# Antibody Fv design against a bacterial integron gene cassette protein

Target, a bacterial integron gene cassette protein (possibly a single domain of it): MHPPARYTLTEVEWDVMVAAMHTELIEIAKQRRIVTYSELALMLPVYIHPGSYTFTRLLSRVCGDAERAGEGLLCALVVSKATGIPGGGYFTGIAERGCVEDDPIDCWRADVERVFARWEGQ

Starting Fv, with heavy and light chains each numbered sequentially: VH: EVQLVESGGGLVQPGGSLKLSCAASGFILGFNDMHWVRQASGKGLEWVGRIEENPDKYATAYAASMRGRLTISRDDSKNTAFLQMNSLKSDDTAMYYCVINLPYPMRQWGQGTLVTVSS VL: DIVMTQSPLSLSVTPGEPASISCRSSQSLVDDVGINFLEWYLQKPGQSPQPLIYLRRYRASGVPDRFSGSGSGTDFTLKIIRVEAEDAGTYYCMQTLQGFPTFGQGTRLEIK

Here is the predicted structure of the unmutated complex.
């Protein structure tokens, strides 16, 4: 019943998808929810395969922009259905940002709470 | 409320077949991989197999001990997964559970359905 | 397959006293970013297993803080600081590093 997945976007579609994903992640943050990559992919106007390189780049762009804008690290709210935690790219990224905890899960859980706090009451 | 309910267990003779069902409610099964786990009476837990979601083309995997005798399938329109078991042996007697992962590392287990293979 | 070995296989504890259960894996459960894929479950008689601990040390929803998990790599421990009557049952560790989970043999906890 799902539409066929796509793997690429035009420049116009890319801009639309960046804005759409940002909007959805903010709403998810306000609701204090965590979603899977598959769930997020189905919320967007173009169905890009959640395991594709394009989807990963889209999420990375939205997450990086949000962090720089003081909106929180929104990709902390997006997890693998298999593990229930973000993918390895997330954890590599937080090591570069100076995670000092002996378990990177503590850094991730702190990021999640920081996002939830940022959007509380909105 | 998230729930999984297994059914289809019962008494079967060695060499027979049985089809178990796992009905999901309170969530959409279509977003989840589904696993089967079994437990013989007074024994430990054993993973049996899984079926992945639609974007992974419903790929399946099975425990080596079960290879060739099981088929896991799903019907997302009925929010239900199935375990077809063939060539049953007495050591397949067990409680069979279905299990899913929910976001934020949480697993939901069903209540189980008992399969008895009489020797 | 990753073999999970629990000890003790049975223990009997006076209410209010601590309990400790060990789980050892045949291979490291740590991935390349330092995450330990080890879970703990409690199965009460006649019930399905219920989650206690995820990722070696994080309590599942509704689990009291008297339960704690620790360890890394191949050696993990579940502790209950003050055992209560409702804690009786069989405890299992489970690895989730590989795509086919494997379980310890179980530890039966009895309350005296």
């Amino acid at each position: 019943m799902h539409p066929p997945a796509r793997y690429t976007l035009t420049e116009v579609e890319w801009d639309v998808m960046v804005a759409a994903m940002h909007t959805e992640l903010i709403e998810i943050a306000k609701q204090r929810r965590i979603v899977t990559y598959s769930e997020l992919a189905l919320m967007l106007p173009v169905y890009i395969h959640p395991g594709s390189y394009t989807f990963t780049r889209l999420l990375s762009r939205v997450c990086g922009d949000a962090e720089r804008a003081g909106e929180g690290l929104l990709c902390a709210l997006v997890v693998s259905k298999a593990t229930g935690i973000p993918g390895g790219g997330y954890f590599t990224g937080i090591a570069e940002r100076g995670c000092v905890e002996d378990d990177p899960i503590d850094c991730w859980r702190a990021d999640v709470e920081r996002v939830f706090a940022r959007w509380e009451g909105q | 409320e998230v729930q999984l309910v297994e059914s289809g267990g019962g008494l079967v003779q060695p060499g027979g077949s049985l089809k178990l069902s796992c009905a999901a409610s309170g969530f959409i099964l279509g977003f989840n991989d589904m696993h089967w786990v079994r437990q013989a009476s007074g024994k430990g837990l054993e993973w049996v197999g899984r079926i992945e979601e639609n974007p992974d083309k419903y790929a399946t995997a099975y425990a080596a001990s079960m290879r060739g005798r099981l088929t896991i399938s799903r019907d997302d329109s009925k929010n239900t997964a199935f375990l077809q078991m063939n060539s049953l042996k007495s050591d397949d007697t067990a409680m069979y559970y279905c299990v899913i992962n929910l976001p934020y590392p949480m697993r939901q287990w069903g209540q189980g359905t008992l399969v008895t293979v009489s020797s | 397959d990753i073999v999970m070995t629990q000890s003790p296989l049975s223990l009997s504890v006076t209410p209010g006293e601590p309990a400790s259960i060990s789980c050892r894996s045949s291979q490291s459960l740590v991935d390349d970013v330092g995450i330990n894929f080890l879970e703990w479950y409690l199965q009460k008689p006649g019930q399905s297993p219920q989650p206690l601990i995820y990722l070696r040390r994080y309590r599942a929803s509704g689990v009291p803080d008297r339960f704690s998990g620790s360890g890394s790599g191949t050696d993990f421990t579940l502790k209950i600081i003050r055992v209560e009557a409702e804690d009786a049952g069989t405890y299992y560790c489970m690895q989730t590093l590989q795509g086919f989970p494997t379980f310890g043999q179980g530890t039966r906890l009895e309350i005296k």

All structures and binding outcomes here are predicted from models of the target–binder complex, not measured.

Variant 1. Heavy E53R is made in the starting design, which serves as the first template (the best design so far). In CDR-H2, E53 hydrogen-bonds to target S38 and lies against target K81 in a salt bridge. The mutation is predicted to be strongly deleterious. The model cannot place this variant with confidence, so its contacts are unknown. A positive charge facing the lysine is a likely cause.

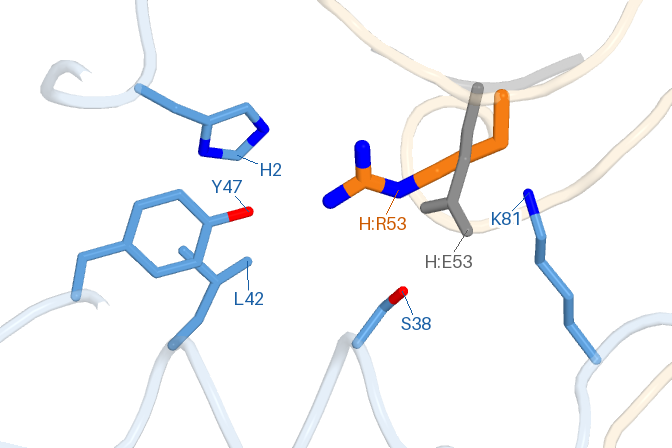
Heavy E53R, laid onto the template's pose near target H2, S38, L42, Y47 and K81, with the old side chain gray, the new one orange and target residues blue. Only one of the repeated predictions is pictured each time, with dashes for its possible hydrogen bonds; the description keeps to bonds found in a majority of the models.

Variant 2. Light R56S and R57K change neighboring arginines in CDR-L2. R56 forms a salt bridge with target D103, while R57 pairs with target D102, D103 and D106. Predicted affinity is much lower. S56 has no stable contact, and K57 bridges only to D103. Lysine keeps the charge but lacks arginine's broad guanidinium group, which may be needed to span the aspartates. The cost cannot be divided between the mutations.

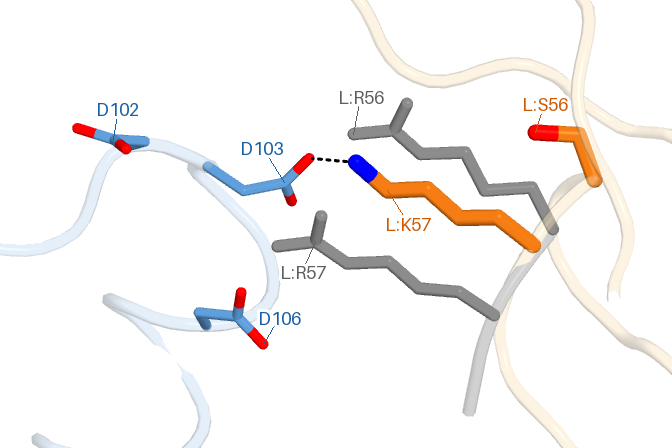
Light R56S and R57K with target D102, D103 and D106.

Variant 3. Heavy Y104G removes a CDR-H3 side chain that rests against target I34 and W108. This is predicted to improve binding, and the variant becomes the template. The backbone of G104 now hydrogen-bonds to the backbone of target G84, and heavy P103 gains contact with target V79, although light R57 loses its packing against target D103. Glycine's small size and flexibility probably let the loop settle closer, which seems to be worth more than the aromatic contacts.

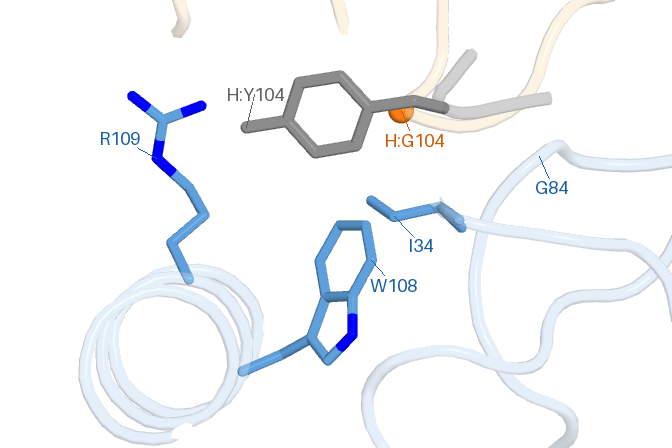
Heavy Y104G with target I34, G84, W108 and R109.

Variant 4. Light R56H and R57S replace the arginines that pair with target D103 and, in the case of R57, also D102 and D106. The variant is a far poorer predicted binder. H56 only grazes D103, and S57 hydrogen-bonds to it with no salt bridge. Neighboring light Y58 also loses its contacts with target I105 and D106. Short, largely neutral side chains appear unable to hold the loop against this acidic patch.

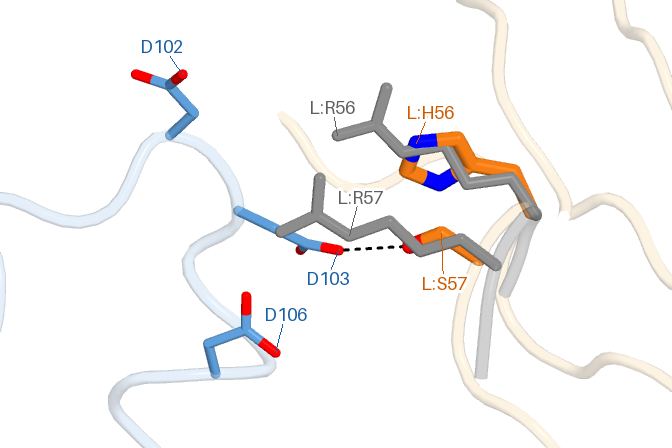
Light R56H and R57S with target D102, D103 and D106.

Variant 5. Heavy P103M replaces the CDR-H3 proline that sits against target I34 and V79. It is predicted to impair binding severely. M103 leaves those residues and only brushes target K81, A82 and T83. Heavy N101 loses its hydrogen bond to the target A82 backbone, and heavy N54 separates from target H2. Methionine is also hydrophobic, so the proline's compact shape or its restraint on the backbone is probably what matters.

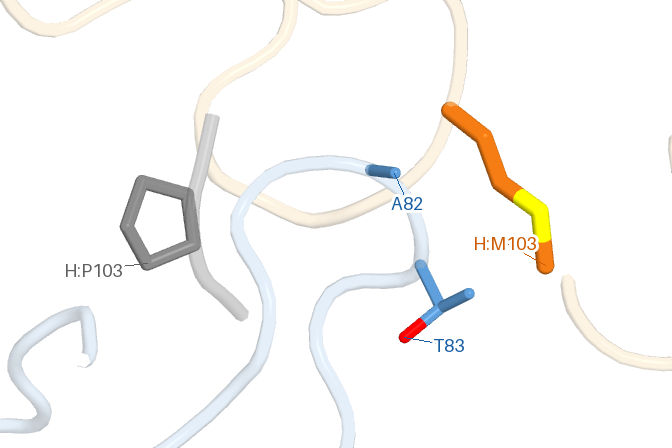
Heavy P103M with target A82 and T83, the template laid onto the new pose.

Variant 6. Light Y58F removes the hydroxyl from a CDR-L2 tyrosine that hydrogen-bonds to target D103 and D106 and lies against both of them, as well as I105 and R109. The change is predicted to be harmful. F58 keeps the same packing but makes no hydrogen bonds, which suggests that a ring beside these carboxylates needs a donor group.

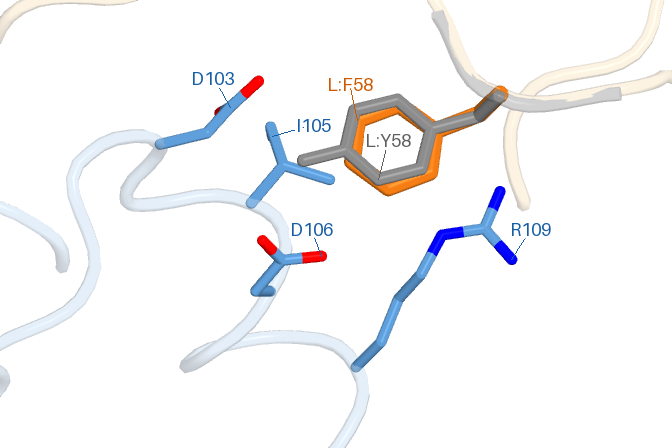
Light Y58F with target D103, I105, D106 and R109.

Variant 7. Heavy F31Y adds a hydroxyl to the CDR-H1 ring that contacts target E39 and L42. It is predicted to be neutral, and the template is retained. Y31 touches the same residues and gains no hydrogen bond, so the ring appears to do the work in both cases.

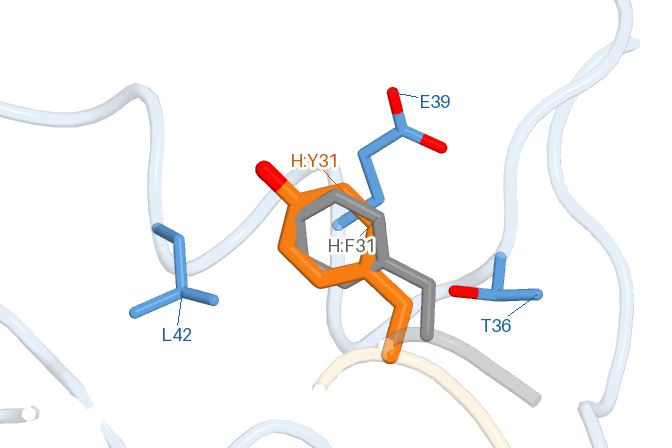
Heavy F31Y with target T36, E39 and L42.

Variant 8. Heavy G104Y restores the original tyrosine and is combined with light V33S in CDR-L1. In the template, G104 shares a backbone hydrogen bond with target G84, and V33 contacts target F91. Predicted affinity is lower. Y104 returns to target I34 and W108 at the expense of the G84 bond, S33 still touches F91, and light Y54 gains a hydrogen bond to target R109. The reversal of variant 3 could account for the decline, leaving the serine's own effect unknown.

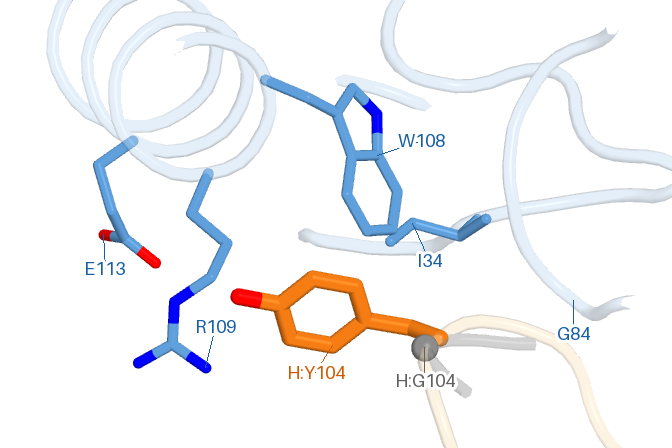
Heavy G104Y with target I34, G84, W108, R109 and E113.

Variant 9. Heavy P103W puts a large aromatic residue in place of the proline that contacts target I34 and V79. The mutation is predicted to be very harmful. W103 lies instead against target A82 and T83, hydrogen-bonding to the A82 backbone, and light Y54 bonds to target R109. Meanwhile, heavy N101 and G104 lose their hydrogen bonds to the target backbone at A82 and G84. As with methionine, replacing the proline seems to unseat the surrounding loop.

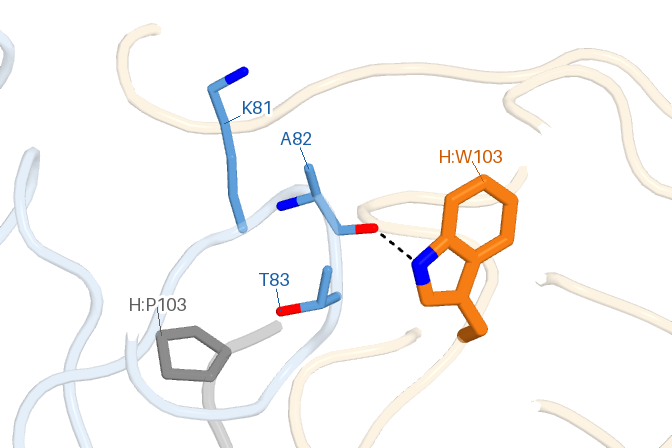
Heavy P103W with target K81, A82 and T83, the template laid onto the new pose.

Variant 10. Heavy P103T is paired with light I35L. The proline contacts target I34 and V79, while the CDR-L1 isoleucine rests on target I85, F91, P104 and I105. Together they are predicted to be strongly deleterious. No reliable binding pose emerges, so contacts cannot explain the result. Losing the proline is a plausible cause given variants 5 and 9, but the leucine may also contribute.

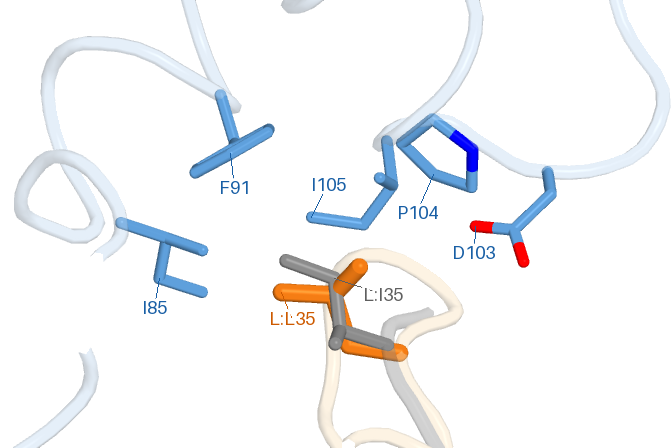
Light I35L with target I85, F91, D103, P104 and I105.

Variant 11. Light I35F enlarges the side chain that occupies the hydrophobic patch of target I85, F91, P104 and I105. The result is a poorer predicted binder. F35 touches the same residues, but other contacts shift. Light F37 leaves target I85, light R56 loses its salt bridge to target D103, and heavy P55 moves from target H2 to Y47. Light V33 and Y54 gain contacts with target G88 and R109, respectively. The ring may be too bulky to fit without displacing its neighbors.

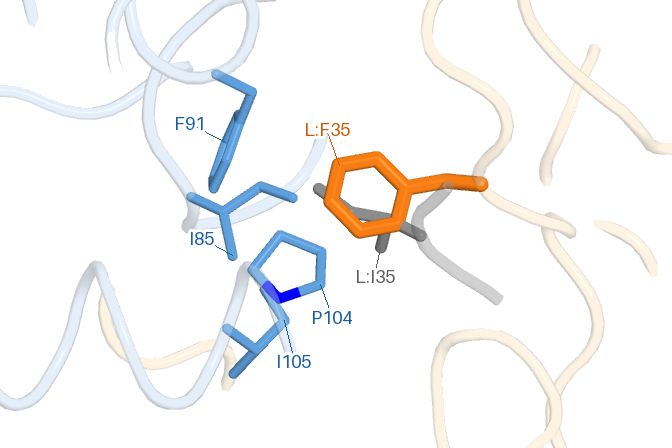
Light I35F with target I85, F91, P104 and I105.

Variant 12. Light R56W alone replaces the arginine that forms a salt bridge with target D103. Predicted affinity falls sharply. W56 makes only marginal contact with D103, and light Y58 loses its hydrogen bond to target D106. New contacts from heavy G104 to target R109 and from light L55 to target I85 do not compensate. Position 56 thus matters even when R57 is present, probably because of its charge, though tryptophan's bulk may add to the cost.

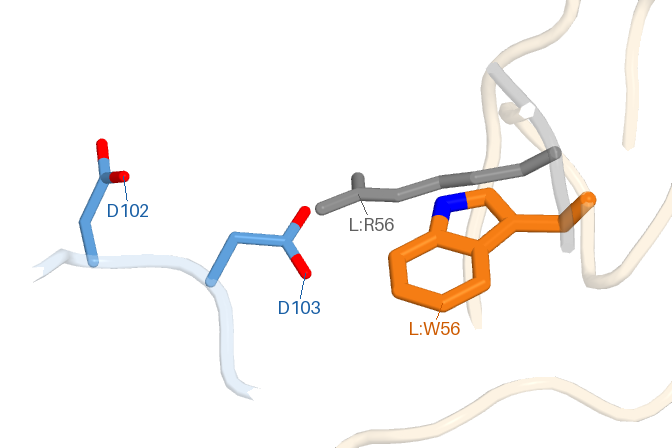
Light R56W with target D102 and D103.

Variant 13. Heavy P55S in CDR-H2 is combined with light Y58H. P55 rests on target H2, while Y58 hydrogen-bonds to target D103 and D106 and also contacts I105 and R109. The pair is predicted to be beneficial, and both mutations enter the template. S55 contacts target P50 and hydrogen-bonds through its backbone to target H49. H58 keeps the bond to D103 and the contact with I105, but gives up D106 and R109. Heavy G104 gains a backbone hydrogen bond to target R109, and light R57 again packs against D103. Serine may relax the loop, and histidine, unlike phenylalanine, can still donate a hydrogen bond. Neither mutation is tested alone, so the credit belongs to the pair.

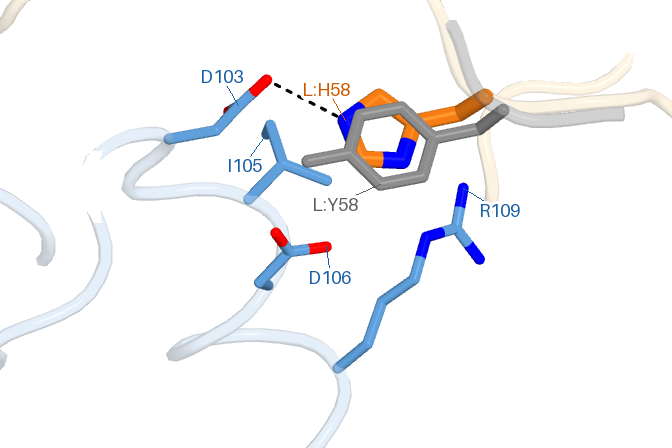
Light Y58H with target D103, I105, D106 and R109.

Variant 14. Heavy G104R adds a long, charged side chain where glycine's backbone hydrogen-bonds to target G84 and R109. It is predicted to impair binding. R104 reaches target I34, but those bonds disappear, as does the contact of heavy P103 with target V79. Heavy P105 gains contact with target I85 and W108, and heavy N101 bonds to the target K81 backbone. These features resemble the starting design, suggesting that arginine, like tyrosine, keeps the loop from its closer fit.

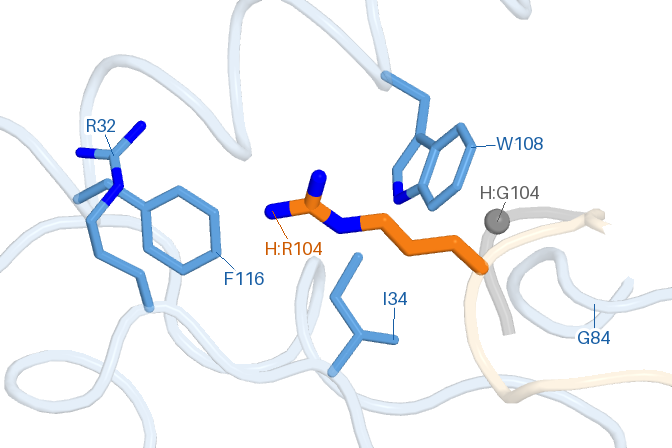
Heavy G104R with target R32, I34, G84, W108 and F116.

Variant 15. Heavy E53R and light R56Y replace residues that form salt bridges with target K81 and D103, respectively. This variant is a much poorer predicted binder. R53 hydrogen-bonds to target S38 but brings its positive charge close to K81, and Y56 hardly reaches D103. Further salt bridges are lost between heavy E52 and K81 and between light R57 and target D102, along with the bond from heavy S55 to target H49. Disrupted charge pairing at both sites is the likely reason, in line with variants 1 and 12.

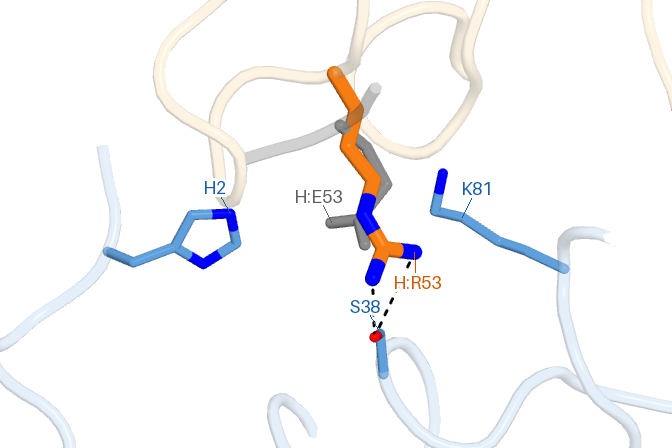
Heavy E53R with target H2, S38 and K81.

Variant 16. Heavy L102D in CDR-H3 is made together with light F37N in CDR-L1. L102 only skims target G84, whereas F37 lies against target T83 and I85. The combination is predicted to be highly deleterious. Neither new residue keeps a stable contact with the target. Heavy P103 also leaves target I34 and V79, and heavy E52 loses its salt bridge to target K81. The small polar replacements may remove both direct packing and support for CDR-H3, but their separate effects are unknown.

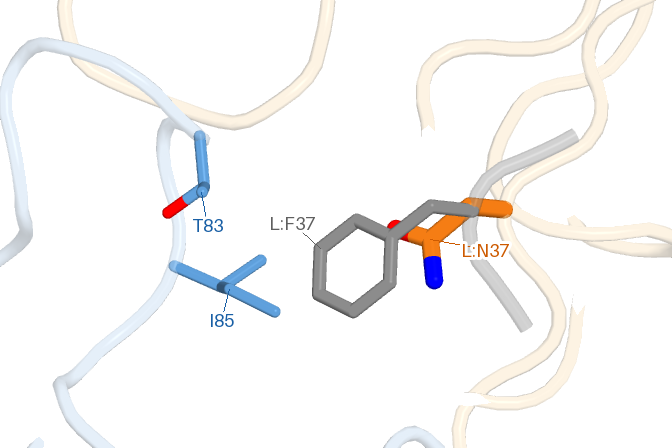
Light F37N with target T83 and I85.

The best design overall is variant 13, which carries heavy Y104G, heavy P55S and light Y58H. Its predicted binding is far better than that of the starting design, and its interface is modeled with moderate confidence.

Final sequence: VH: EVQLVESGGGLVQPGGSLKLSCAASGFILGFNDMHWVRQASGKGLEWVGRIEENSDKYATAYAASMRGRLTISRDDSKNTAFLQMNSLKSDDTAMYYCVINLPGPMRQWGQGTLVTVSS VL: DIVMTQSPLSLSVTPGEPASISCRSSQSLVDDVGINFLEWYLQKPGQSPQPLIYLRRHRASGVPDRFSGSGSGTDFTLKIIRVEAEDAGTYYCMQTLQGFPTFGQGTRLEIK

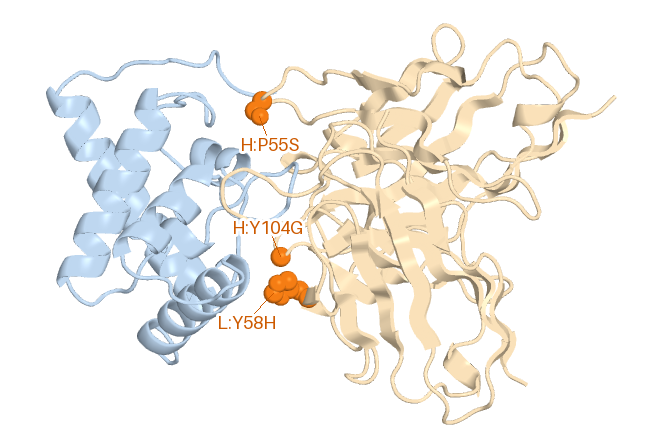
The final complex, with the target pale blue, the binder pale orange and side chains that differ from the start shown as orange spheres.

Against this target, the predictions favor complementary charge at two sites. Target K81 is met by acidic heavy D33, E52, E53 and D56, and arginine at heavy 53 is strongly disfavored. Target D102, D103 and D106 are best met by arginines at light 56 and 57, although 57 is only ever changed together with 56. Beside them, light 58 favors a ring that can donate a hydrogen bond, such as tyrosine or histidine, over phenylalanine.

In CDR-H3, the predictions favor proline at heavy 103 against target I34, V35 and V79, followed by glycine at 104, whose backbone can reach target G84 and R109. Large side chains at either position are best avoided, even when they make contacts of their own.

The hydrophobic surface around target I85, F91 and I105 favors isoleucine over phenylalanine at light 35. Light F37 and heavy L102 are best kept nonpolar, on the evidence of a joint mutation. Heavy 31 accepts either phenylalanine or tyrosine against target E39 and L42, and serine at heavy 55 is favored in combination with light H58.